Student: The target site has a loop with a phenylalanine right beside a tyrosine. How does a nanobody engage that ring and the surface around it? The target is a bacterial colicin D immunity protein domain-containing protein.

Target sequence: MTKREQLYYLLEAFKRGEYDIPTFCEAYQDVFYPDIPYDELTHSELAVFDALGEVVARFSPHEDDFKACPGFYRTAKEIEAAIQKASSDLSKQS

Starting nanobody: QVQLVESGGGLVQSGDSLRLSCTASGRNFRIVAMGWYRQAPGKRRELVADITYYGSTFYADSVKGRFTISRDNTKDTVYLQMNSLKPEDTAVYYCNALTSSSYRRYWGKGTQVTVSS

Modelled complex:
């Protein structure tokens, strides 16, 4: 599978309930980073996946992180919202 | 498991600079974020600075403009450049790392920084 195919698979698998938030975040980063698939994605696809990557990379399950670093880490609810936005944005492109 | 080893602490005078470094080692892990906390005698451990793998940074208000965090992802190493040091910066400085494989946070043993007037 190409990285593009893996990224779309992860979005759909999350929608089907096959991934919890920590597992999605780990799997997404393993596909998208460090070798971002510039050659496989359109400019508009890259913008969506890059934005999602920035949110996913800041996920923490640790409540103390949010107290110590206001606005820096992302909660599971914020990750879920970012995934939904990414799926919506991608569906509008085709 | 991840081990963190700090270096670069010491005794300096007010106005001096120090550079701390911390290297993570272990088996098959991805460092999501690395950072520095500090604890002065009788005080709670407080965040100093954090940096993500991709270079986004956070600084406590007390160190903004004086401290700079950076990282070298090829060495799994984080640096803290501490300029214009004040006696209030005296503390044990702890490196920490958040990994993606288990979302566990690991801590170093700490390095002492002492700033005399």

Tutor: That ring is the target's Phe72, numbering sequentially along each chain, and the binder's Asp50, Thr52 and Phe58 rest against it. The site also spans neighbouring helices. All structures and binding effects here are computed rather than measured, so they may be mistaken.

Student: With that nanobody as the baseline, what does L98F do?

Tutor: Leu98, in the binder's CDR3, grazes the target's Phe59, Ser60, His62 and Tyr73. The substitution brings a large predicted loss. No reliable complex emerges, perhaps because the space is too tight for a rigid ring.

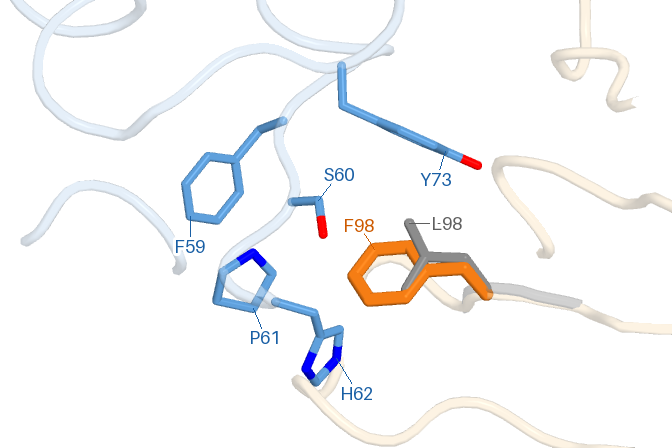
L98F is shown near target Phe59, Ser60, His62 and Tyr73, with the old side chain gray, the new one orange and target residues blue. Only one of the repeated predictions is pictured each time, with dashes for its possible hydrogen bonds; the text follows the consensus of the predictions, so the two can differ.

Student: And D50P, in CDR2?

Tutor: Asp50 lies against the target's Cys69 and Phe72 and hydrogen-bonds to its Tyr73. Predicted binding is essentially unchanged, and Asp50 stays. Proline keeps the packing, but neither it nor binder Arg105 bonds to Tyr73. A new bond from binder Arg30 to the backbone of target Tyr33 may compensate.

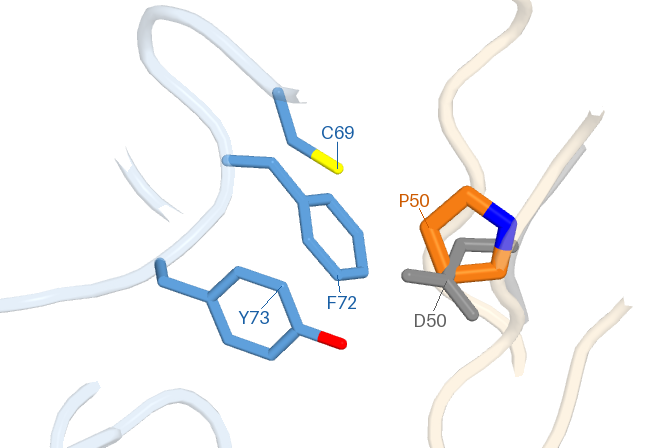
D50P is shown with target Cys69, Phe72 and Tyr73.

Student: What about Y54V?

Tutor: Tyr54, in CDR2, rests on the target's Tyr33 and Ala57. The predicted effect is strongly positive, making this mutant the baseline. Valine keeps both contacts, while binder Tyr53 now meets target Tyr33 and binder Ser56 meets target Phe72. The smaller side chain probably lets the loop settle closer.

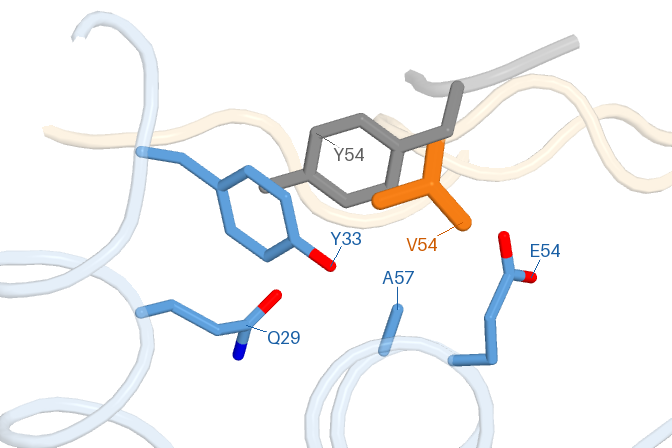
Y54V is shown among target Gln29, Tyr33, Glu54 and Ala57.

Student: How does S100H fare?

Tutor: Ser100, in CDR3, sits against the target's Glu26. This mutant underperforms in silico. Histidine keeps that contact and adds hydrogen bonds to the Glu26 backbone and target Asp30, but binder Ser56 leaves target Phe72. The contacts do not clearly explain the loss.

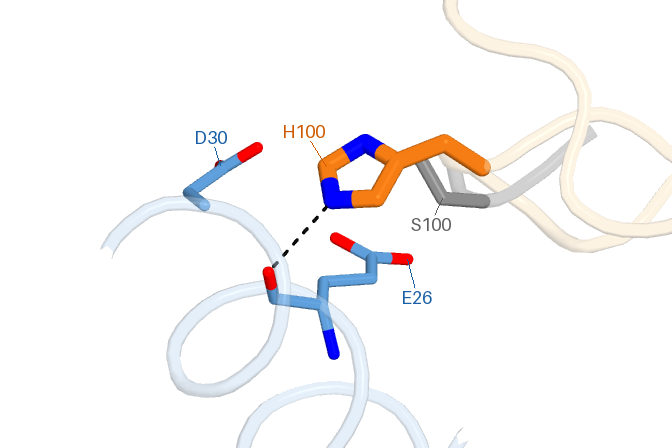
S100H is shown beside target Glu26 and Asp30.

Student: What happens with R30K and V54F together?

Tutor: Arg30, in CDR1, forms a salt bridge with the target's Asp30, leans on its Gln29, and bonds to the backbones of its Gln29 and Tyr33. Binder Val54 touches target Tyr33 and Ala57. Predicted binding is greatly reduced. Lysine retains only the salt bridge, while phenylalanine keeps valine's partners. Binder Tyr37 reaches target Ala68, and binder Ser56 loses target Phe72. Lost backbone bonds, renewed bulk or both could be responsible.

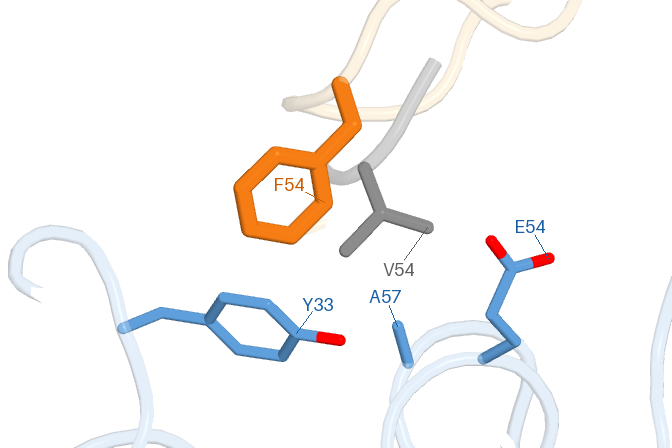
V54F is shown with target Tyr33, Glu54 and Ala57.

Student: And Y53L with S56E?

Tutor: In CDR2, Tyr53 contacts the target's Tyr33, while Ser56 hydrogen-bonds to target Glu54 and touches target Phe72. The predicted effect is strongly negative, with no dependable binding arrangement. Glutamate might repel Glu54, but its effect cannot be separated from leucine's.

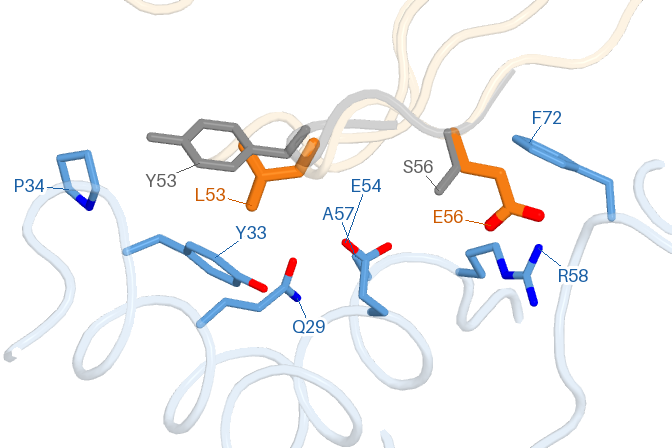
Y53L and S56E are shown with target Tyr33, Glu54, Arg58 and Phe72.

Student: What about D50W plus S100R?

Tutor: Binder Asp50 touches target Cys69 and bonds to target Tyr73, and binder Ser100 meets target Glu26. The pair is predicted to impair binding severely, and the nanobody cannot be placed with confidence. Both substitutions add bulk, so either might crowd the interface.

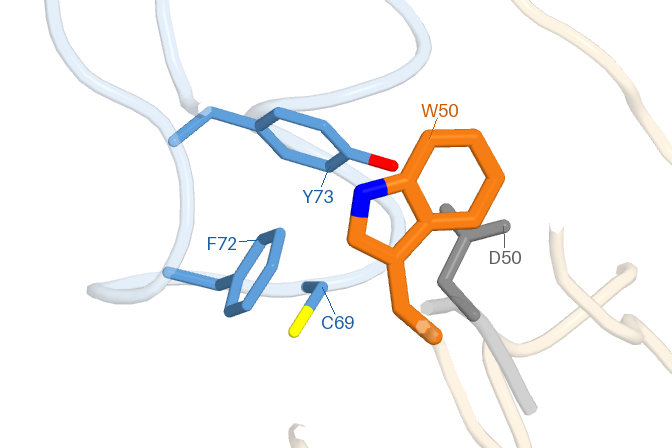
D50W is shown with target Cys69, Phe72 and Tyr73.

Student: What does Y53H do?

Tutor: The binder's Tyr53 leans on the target's Tyr33. There is a predicted gain, and His53 joins the baseline. Histidine preserves that contact and adds a hydrogen bond to target Gln29. Its compact ring, with nitrogens available for bonding, seems suited to a patch that is both aromatic and polar.

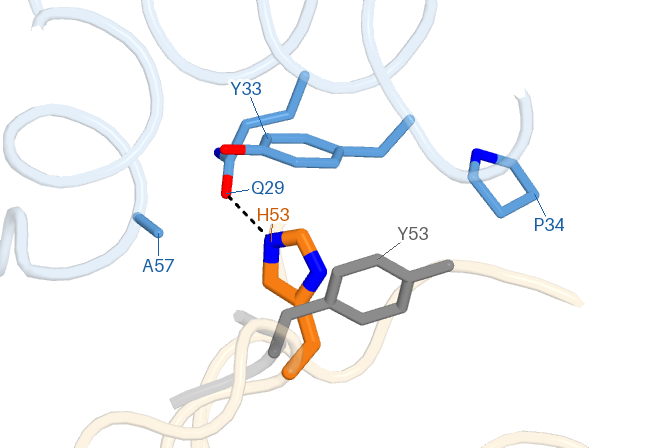
Y53H is shown among target Gln29, Tyr33, Pro34 and Ala57.

Student: And T57I?

Tutor: Thr57, in CDR2, only brushes the target's Phe72. Predicted binding is about the same, so the baseline stands. Isoleucine is equally peripheral, which probably explains the indifference.

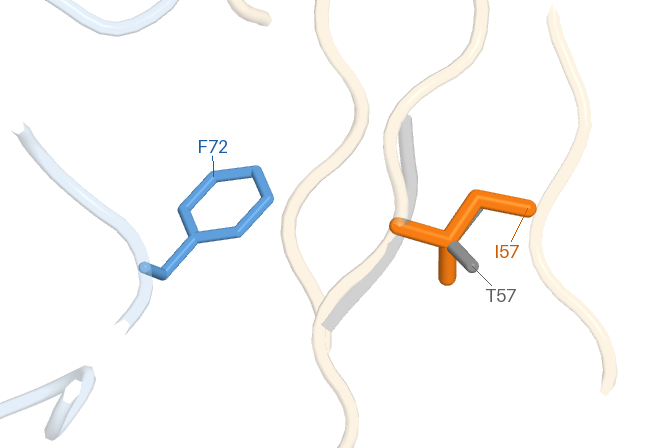
T57I is shown near target Phe72.

Student: What if A33V accompanies T57I?

Tutor: Ala33, in CDR1, contacts the target's Tyr73, and binder Thr57 skims target Phe72. This mutant outperforms the baseline in silico, and both substitutions carry forward. Val33 still meets Tyr73, Ile57 remains marginal, and binder Thr52 gains contact with target Ala57. Since T57I alone is neutral, valine likely supplies the gain, perhaps by filling space beside the aromatic ring.

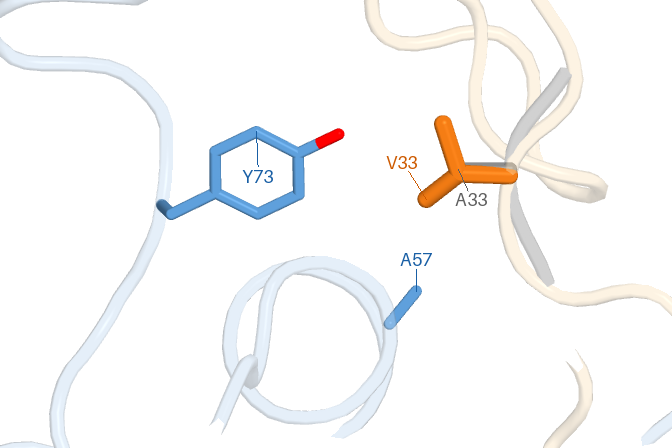
A33V is shown with target Ala57 and Tyr73.

Student: How does H53A compare?

Tutor: The binder's His53 bonds to target Gln29 and rests on target Tyr33. The predicted loss is large. Alanine makes no lasting contact, and binder Arg30 loses its bond to the Tyr33 backbone. This suggests that the ring both grips the target and steadies nearby interactions.

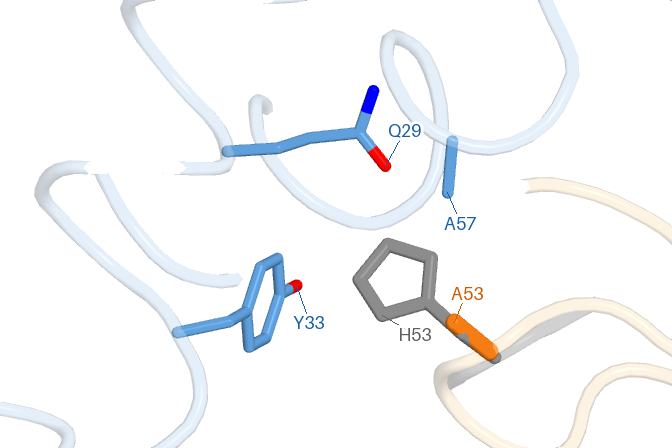
H53A is shown with target Gln29, Tyr33 and Ala57.

Student: What about F58L?

Tutor: Phe58, in CDR2, covers the target loop's Cys69, Pro70 and Phe72. The predicted effect is negative. Leucine keeps Cys69 and Phe72 but misses Pro70. Binder Val33 and Asp50 pick up Phe72, yet binder Leu47, Ser56 and Ser100 lose target Ala68, Phe72 and Glu26, respectively. The broad ring may seat the whole nanobody better.

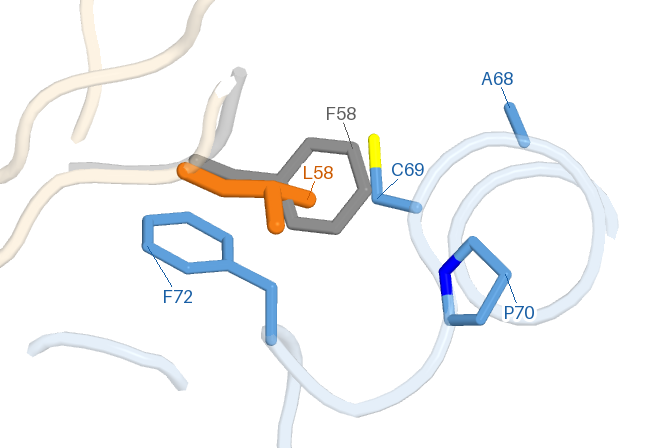
F58L is shown against target Ala68, Cys69, Pro70 and Phe72.

Student: And I57V?

Tutor: The binder's Ile57 hardly reaches the target's Phe72. The predicted effect is neutral, and isoleucine stays. Valine makes the same glancing contact, so this side chain appears to matter little.

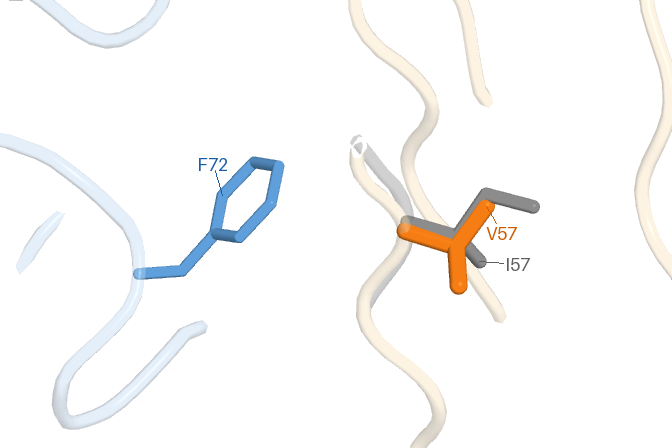
I57V is shown near target Phe72.

Student: What does L98G do?

Tutor: The binder's Leu98 lightly touches the target's Phe59, Ser60, His62, Asp65 and Tyr73. Predicted binding is reduced. Glycine has no persistent contact, binder Val33 loses target Tyr73, and binder Ser100 loses target Glu26. Taken with L98F, this suggests that leucine is a well-sized spacer supporting its neighbours.

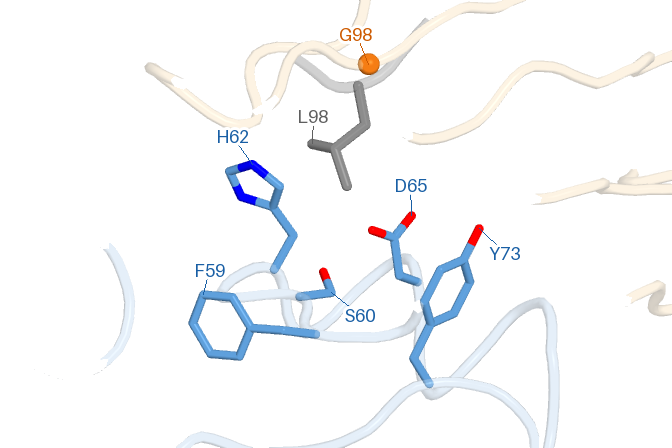
L98G is shown among target Phe59, Ser60, His62, Asp65 and Tyr73.

Student: How about S100G?

Tutor: The binder's Ser100 lies against the target's Glu26. Predicted binding is roughly unchanged, so serine remains. Glycine only grazes Glu26, and binder Arg30 loses its bond to the backbone of target Tyr33. Serine's contact seems dispensable, and given S100H, smallness may count for more here.

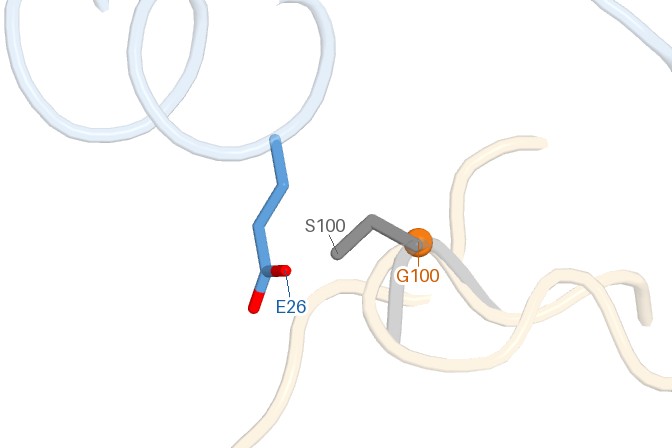
S100G is shown beside target Glu26.

Student: What happens with Y103R?

Tutor: Tyr103, in CDR3, nestles against the target's Pro22, Phe59 and Pro61 and makes a backbone hydrogen bond with its His62. The mutant underperforms badly in silico, yielding no trustworthy complex. A flexible, charged side chain is probably a poor replacement for a ring on this nonpolar patch.

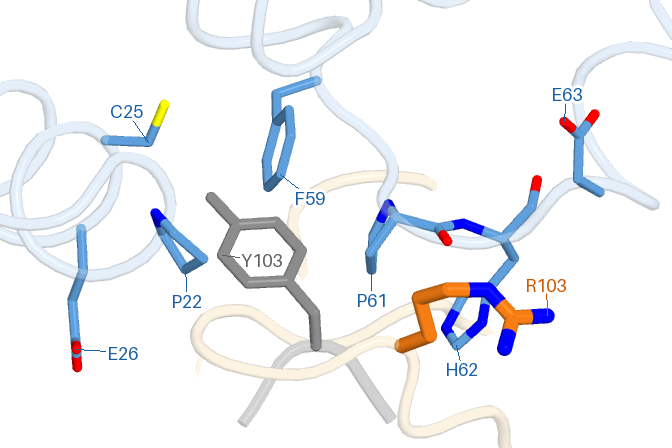
Y103R is shown with target Pro22, Phe59, Pro61 and His62.

Student: And R30N?

Tutor: The binder's Arg30 pairs with target Asp30, touches target Gln29, and bonds to the target backbone at Gln29 and Tyr33. This substitution is predicted to impair binding greatly, and no convincing placement remains. Asparagine is short and neutral, so it presumably lacks both the reach and the charge.

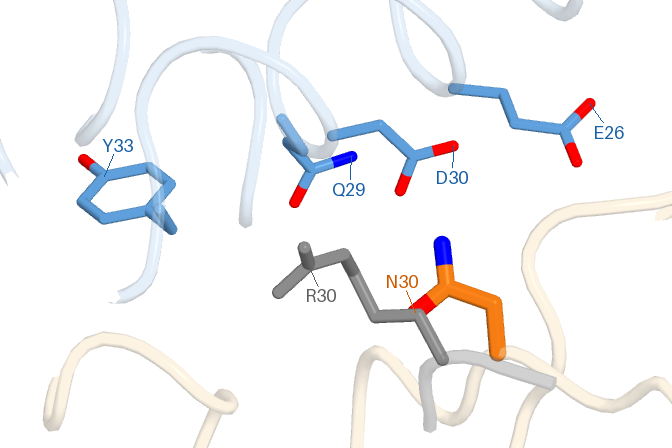
R30N is shown with target Glu26, Gln29, Asp30 and Tyr33.

Student: What about V32M with R105S?

Tutor: Val32, in CDR1, touches the target's Ala57. Arg105, in CDR3, forms a salt bridge with target Asp65 and a hydrogen bond with target Tyr73. Together the substitutions give a large predicted loss, leaving the binding geometry uncertain. Serine cannot form that bridge and methionine may crowd Ala57, but neither can be singled out.

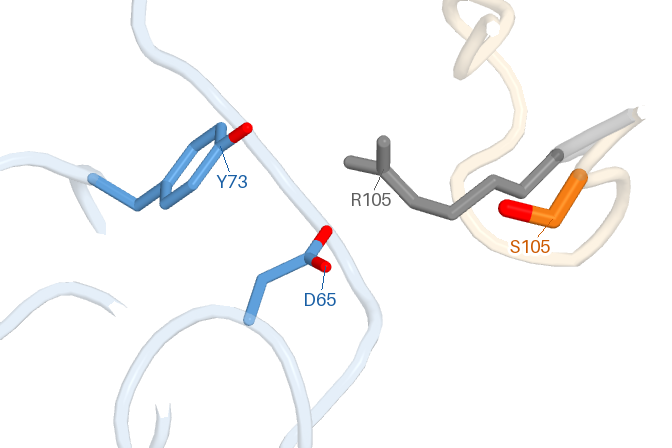
R105S is shown with target Asp65 and Tyr73.

Student: Which design is best overall?

Tutor: The one carrying A33V, Y53H, Y54V and T57I. Its predicted binding is greatly improved over the start, and its interface is modelled with confidence.

Final sequence: QVQLVESGGGLVQSGDSLRLSCTASGRNFRIVVMGWYRQAPGKRRELVADITHVGSIFYADSVKGRFTISRDNTKDTVYLQMNSLKPEDTAVYYCNALTSSSYRRYWGKGTQVTVSS

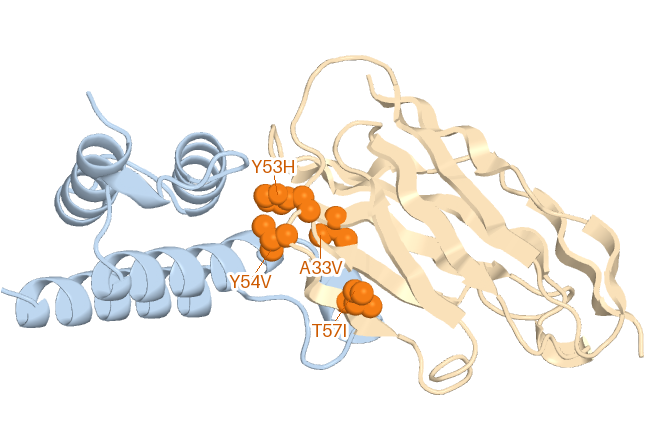
The whole final complex is shown with the target pale blue, the binder pale orange and the side chains that differ from the start as orange spheres.

Student: So what does this target want from a binder?

Tutor: Around the target's Gln29, Asp30 and Tyr33, the predictions favor arginine at binder position 30 for charge and backbone bonds, histidine at 53 for packing and hydrogen bonding, and a compact valine at 54. They favor aromatic rings on the proline-bearing patches: binder Phe58 against target Pro70 and Phe72, and binder Tyr103 against target Pro22, Phe59 and Pro61. Near the target's Tyr73, they prefer moderately sized hydrophobic side chains, the binder's Val33 and Leu98.

The binder's Val32, Ser56 and Arg105 are sensible to keep, although the evidence comes only from paired substitutions. Its position 57 accepts threonine, isoleucine or valine, 50 tolerates proline, and 100 tolerates glycine. The predictions argue against extra bulk at binder positions 54, 98 and 100, and against trimming 30, 53, 58 or 98. They favor side chains that fit the available space, and added hydrogen bonds alone do not ensure a gain.